# Designing a minibinder for an S4 domain protein

The binder covers a short helix and its flanking loops on an RNA-binding S4 domain-containing protein from Actinomycetota. This surface mixes basic side chains with small residues and exposed backbone.

Target sequence: MRVDVWLWAVRLAKSRSVATAWCRAGHVRVNGSRVKPASSVKVGDTVEFRTDRDRVVDVVALLPRRVGAPEAVKAYVDRSPAPLPREYVAPAGVRDRGTGRPTKRERRALDRLRGRD

Starting binder, with three helices and 70 residues: GISDDEMAEFHREVMRAAEEYEGEEDSEEAIERNFKMFIARAAARVAKRNPKFVGIPVDEMIRRFERYLQ

This is the structural model for those sequences.
Amino acid sequence: MRVDVWLWAVRLAKSRSVATAWCRAGHVRVNGSRVKPASSVKVGDTVEFRTDRDRVVDVVALLPRRVGAPEAVKAYVDRSPAPLPREYVAPAGVRDRGTGRPTKRERRALDRLRGRD
Amino acid sequence: GISDDEMAEFHREVMRAAEEYEGEEDSEEAIERNFKMFIARAAARVAKRNPKFVGIPVDEMIRRFERYLQ
């Protein structure tokens, strides 16, 4: 099954056009290899994609069309890194957050994709 | 030419254009047209700040984008 269709079908991408753009922008890997939009994905594959943060999912089911969110989440196991990508050093870890701090728009996208806030 | 830093800015604008997209589509032709639209919008936005991006045909911009990603 095409990876761009799958990303859309499981609601990880909001549209086919977005999923295709992710692939062509080098933001998608399947089992560690960069992929084209039409590249195949199968049950058991690991799909990595980048938005405002790294996402890692294992494919559990192939869905030929987009489904509602309750069904979509059953089609993969989310193994994405935690929102705090590094162990922060005591209270001083707050200082490290300033470097590369996302813009206000990027922050909102980040919060949505992390599933928190 | 266009430096890697300049291409990185363009790359972010391509992703921004894709994220702003709110349409639905169900043909491969529409998906390809939309990707070209994202490229064109990104180039136009960067061109306001960087004249190196003015007047590049969309297909050439795509080729440069793909080379940058390698």

All structures and outcomes here are computed predictions, untested by experiment. Each mutant is compared with the parent sequence, the best design up to that point. Residues belong to the binder unless identified as the target's.

## E25Q and E32D

Would E25Q with E32D be predicted to help or hurt binding? Hurt, greatly. Loop residue E25 hydrogen-bonds to target R16 and S17, while E32 in helix 2 forms a salt bridge with target R24. Both replacements lose these bonds, plausibly because glutamine lacks the charge and aspartate the reach.

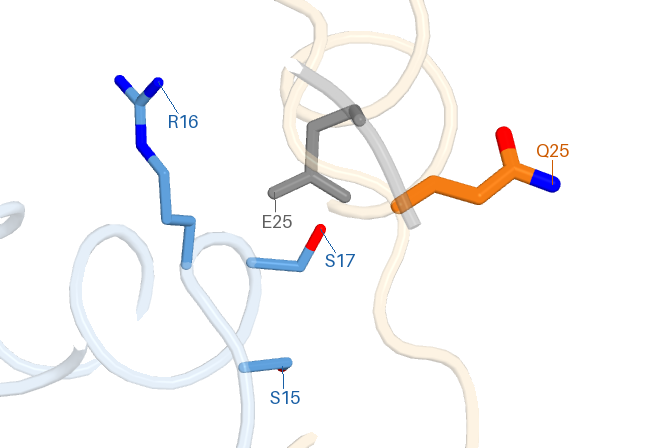
E25Q beside target S15, R16 and S17, with the old side chain gray, the new one orange and target residues blue. Dashes in these pictures mark polar contacts in a single prediction; only those that persist from model to model count as bonds in the text.

## H11W, I31Q and I62Y

Is predicted binding lost with H11W, I31Q and I62Y? Yes, it declines sharply, with no reliable pose. The mutations replace a histidine bonded to target A25 and H27, make the contact with target R16 and T20 polar, and add bulk near target R24. Any could be responsible.

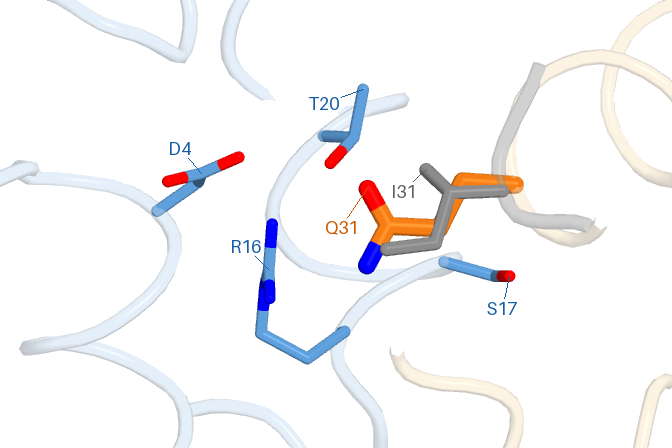
I31Q overlaid on the parent's pose, near target R16, S17 and T20.

## H11R, A18V and F35Y

In the model, do H11R, A18V and F35Y tighten or loosen the complex? They tighten it. In helix 1, R11 trades a hydrogen bond to target H27 for one to the target's G26 backbone, keeping the bond to target A25. The larger V18 rests against target V18 and A21, which alanine only grazed. Y35 packs much as phenylalanine did. Better backbone bonding and nonpolar fit may both contribute, although E25 loses its bonds to target S17. This mutant becomes the parent sequence.

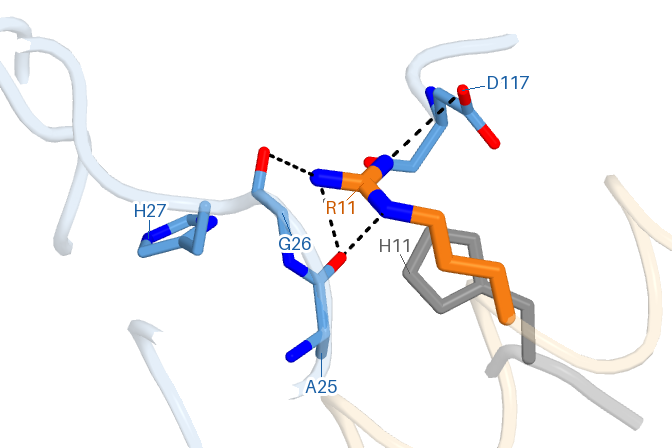
H11R with target A25, G26 and H27.

## A8H, R16D and E32F

Is the A8H, R16D, E32F mutant likely to gain or lose affinity? It is predicted to lose heavily, and cannot be placed confidently. Binder positions 8 and 16 have no steady target contact, so suspicion falls on phenylalanine removing the salt bridge to target R24, though indirect effects remain possible.

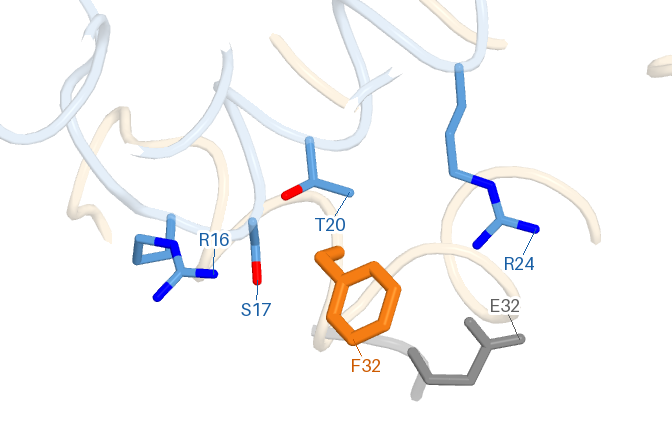
E32F overlaid on the parent's pose, near target T20 and R24.

## Y35Q and V54A

True or false: Y35Q with V54A is expected to outperform the parent sequence? True. Tyrosine packs against target A21 and R24. Glutamine keeps those contacts, adds target T20, and hydrogen-bonds to the backbone of target S17 and A21, so its slim amide appears well suited to this helix. E25 also regains its bonds to target S17, while E66 loses a salt bridge to target R24. Loop position 54 makes no lasting contact, and its contribution is unknown. Both mutations enter the parent sequence.

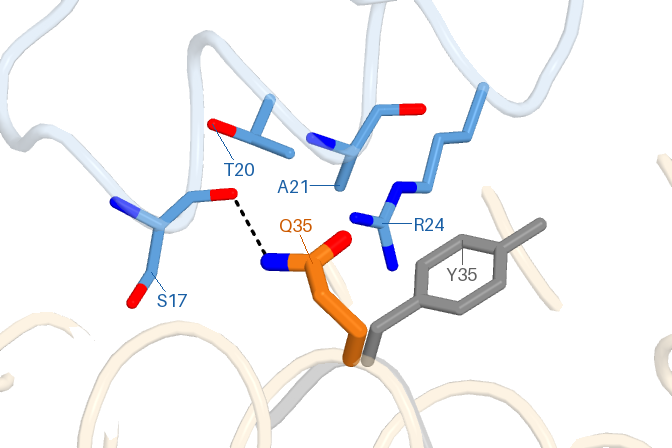
Y35Q with target S17, T20, A21 and R24.

## R11H, E25D and Q35Y

Is the R11H, E25D, Q35Y mutant worth making for tighter binding? No, it is predicted to bind worse. H11 loses the bond to target G26, D25 only brushes target S17, and Y35 gives up glutamine's backbone bonds. The return of E66's salt bridge apparently cannot compensate.

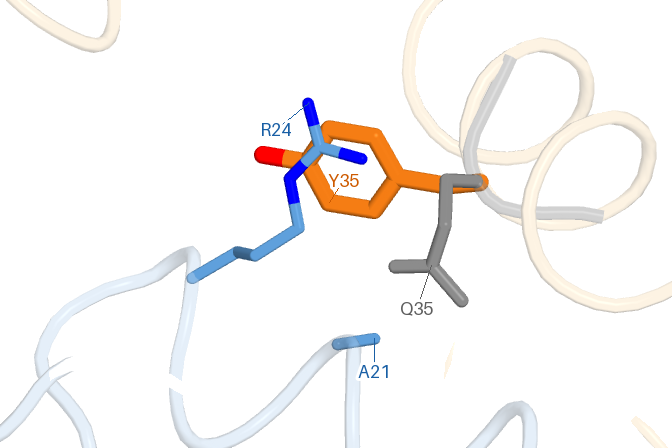
Q35Y near target A21 and R24, with the parent overlaid on the mutant's pose.

## Y21L and E25T

Should Y21L with E25T help or hurt in the model? Hurt, severely, leaving the pose uncertain. Both original loop residues contact target S17. Leucine offers no ring, and short, neutral threonine may be unable to reproduce glutamate's hydrogen bonds.

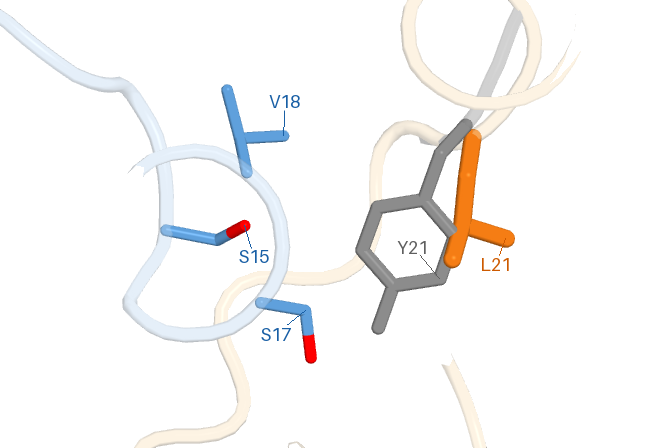
Y21L overlaid on the parent's pose, near target S15, S17 and V18.

## A30G and I31E

Is computed binding lost with A30G and I31E? Yes, it falls steeply, and no convincing complex emerges. Glycine may destabilize helix 2, while glutamate puts a charge where isoleucine lies against target R16 and T20. A nearby arginine does not guarantee that an acid will fit.

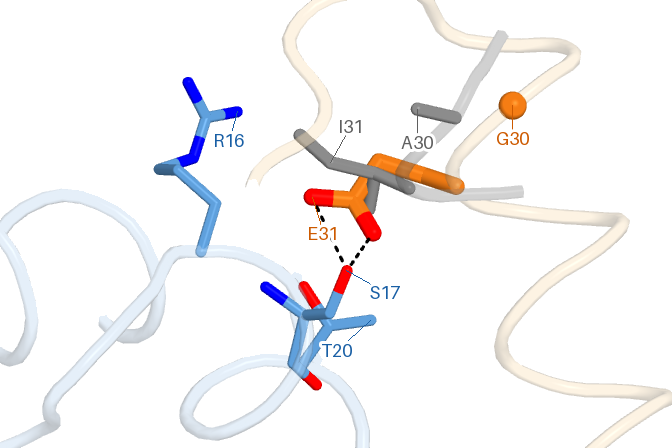
I31E and A30G near target R16, S17 and T20.

## R11K and E28D

Do R11K and E28D tighten or loosen the modelled complex? They loosen it greatly. Lysine keeps the bond to target A25 but exchanges target G26 for H27. D28, in helix 2, retains the salt bridge to target R16. These modest changes do not explain so large a decline.

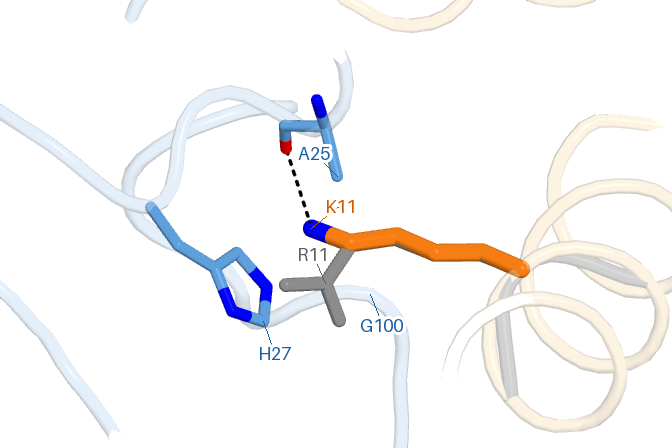
R11K near target A25 and H27, with the parent overlaid on the mutant's pose.

## E32Q and L69F

Would the E32Q, L69F mutant gain or lose predicted affinity? It would lose a great deal. Neutral Q32 cannot form the salt bridge to target R24, although E66 picks one up. In helix 3, F69 bonds to target R34 through its backbone but loses leucine's packing against target A25. Either loss could matter.

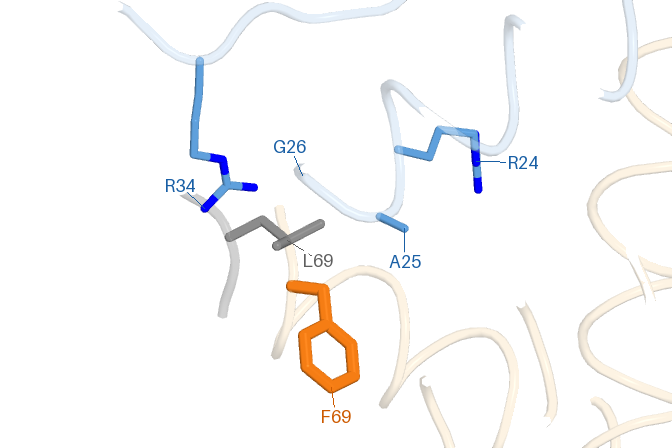
L69F with target R24, A25, G26 and R34.

## G23A, E25A and F38R

True or false: G23A, E25A and F38R would improve predicted binding? False, the mutant falls far behind, without a dependable pose. A23 may restrict the loop, A25 lacks a hydrogen-bonding side chain, and R38 brings positive charge toward a basic surface, where phenylalanine covered target S17 and A21.

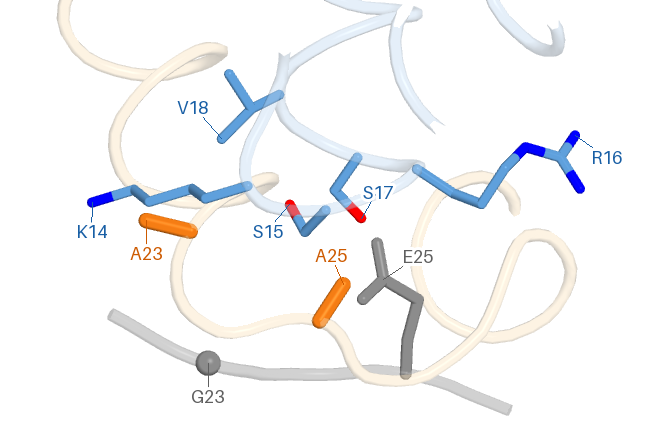
E25A and G23A overlaid on the parent's pose, along target K14 to V18.

## Y21K and E25D

Is Y21K with E25D worth synthesizing to improve affinity? No, the prediction is weaker binding. K21 keeps the backbone bond to target K14 but shifts its packing from target S17 to V18, and Q35 loses packing against target R24. This time D25 does bond to target S17 and R16, so aspartate's shortness is not a sufficient explanation.

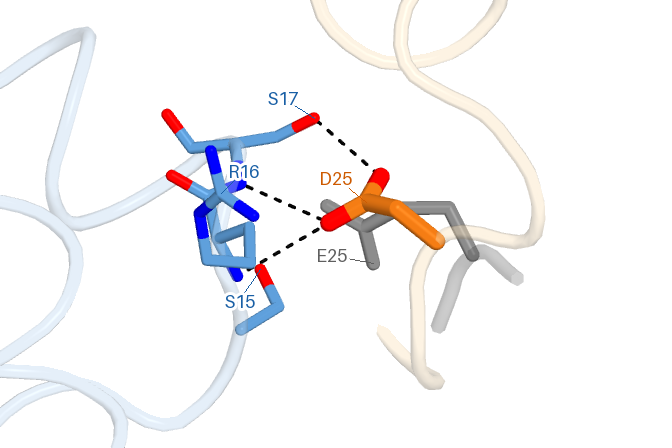
E25D with target S15, R16 and S17.

## R11N, Q35M and L69I

Would R11N, Q35M and L69I help or hurt the computed interaction? Hurt, substantially. N11 bonds to target H27 instead of G26, and M35 loses glutamine's backbone bonds, although I69 gains contact with target G26. The binder shifts, separating E25 from target S17 and bringing E19 near target D52, a possible repulsion.

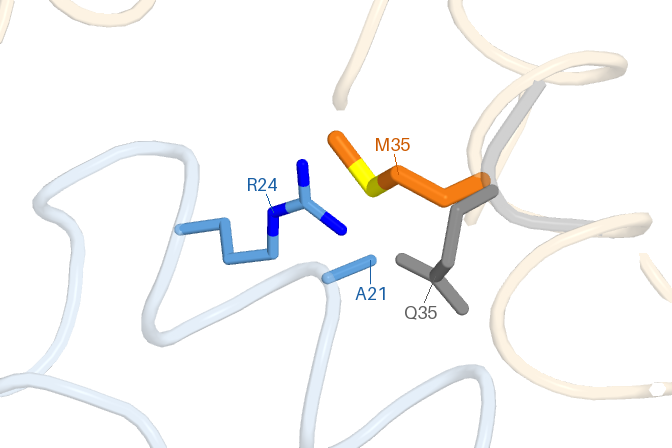
Q35M near target A21 and R24, with the parent overlaid on the mutant's pose.

## E28Y and E32R

Is binding expected to be lost with E28Y and E32R? Yes, it drops sharply, with no trustworthy placement. The acids that pair with target R16 and R24 are both gone, and R32 probably repels its position's former partner.

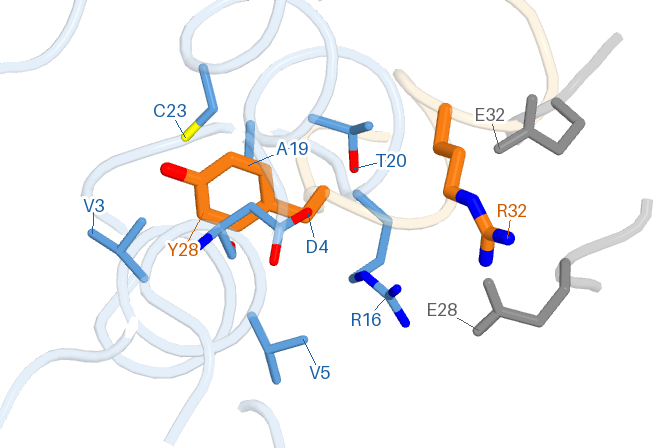
E28Y and E32R overlaid on the parent's pose, near target D4, R16 and T20.

## M15S and F65M

In the model, do M15S and F65M tighten or loosen the complex? They loosen it. In helix 1, serine replaces methionine's packing against target H27 with a hydrogen bond. In helix 3, M65 loses phenylalanine's contact with target A25. The new bond seemingly does not repay the lost nonpolar contact.

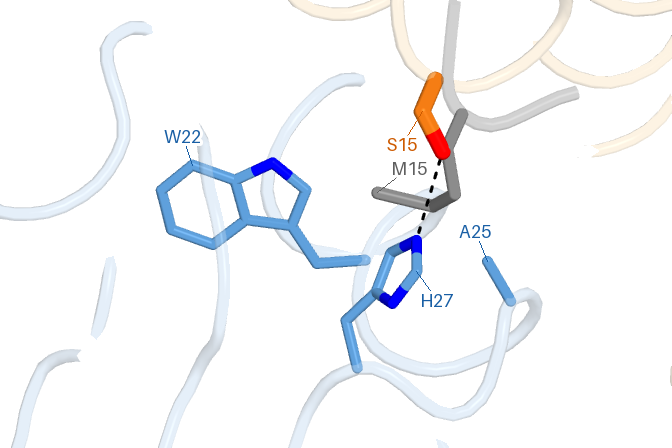
M15S with target W22, A25 and H27.

## R11K, E19K and Q35M

Is the R11K, E19K, Q35M mutant expected to gain or lose affinity? It is expected to lose markedly, and its pose is unresolved. Two side chains that bond to the target's backbone are replaced, and K19 adds positive charge near target K14. Their effects cannot be separated.

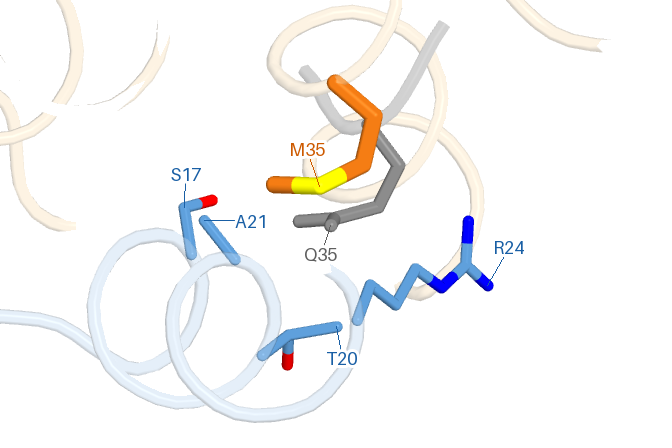
Q35M with target S17, T20, A21 and R24.

## R11Y and Q35L

True or false: R11Y with Q35L would beat the parent sequence in predicted binding? False, it does far worse, yielding no credible pose. Leucine's side chain cannot supply glutamine's hydrogen bonds, and tyrosine is unlikely to mimic arginine's bonding to target A25 and G26.

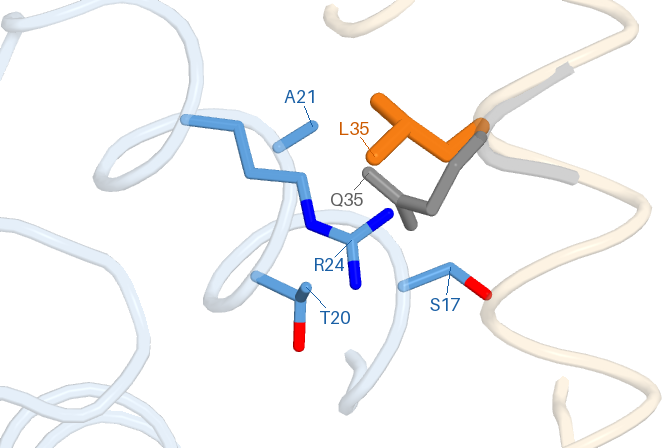
Q35L overlaid on the parent's pose, near target S17, T20, A21 and R24.

## What this target wants from a binder

The best design carries H11R, A18V, F35Q and V54A. It has a confidently modelled interface and is predicted to bind far better than the start.

Final sequence: GISDDEMAEFRREVMRAVEEYEGEEDSEEAIERNQKMFIARAAARVAKRNPKFAGIPVDEMIRRFERYLQ

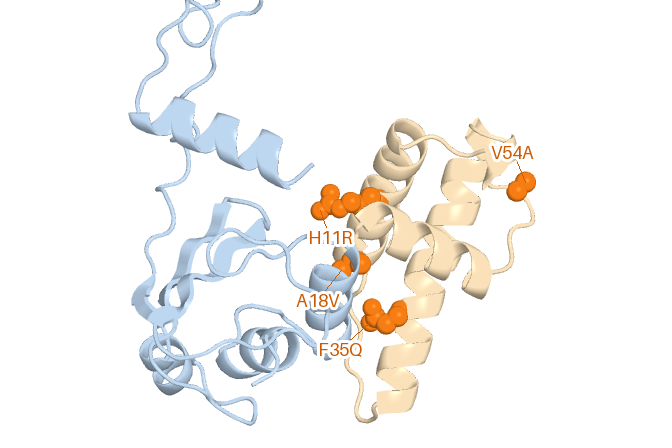
The final complex, with the target pale blue, the binder pale orange and side chains differing from the start as orange spheres.

Because mutations always come in groups, individual preferences are inferences. The predictions favor side chains that hydrogen-bond to the target's backbone: arginine at binder position 11 for target A25 and G26, glutamine at 35 for target S17 and A21, and glutamate at 25 for target S17. Glutamates at 28 and 32 complement target R16 and R24. Y21 and N34 also contact target S17, though N34 is never varied.

Around these polar contacts, the models favor nonpolar packing from M15, V18, I31, F38, F65 and L69. They argue against shortening, neutralizing or reversing the interface acids, making the packing residues polar, or replacing Q35 with a side chain that only packs.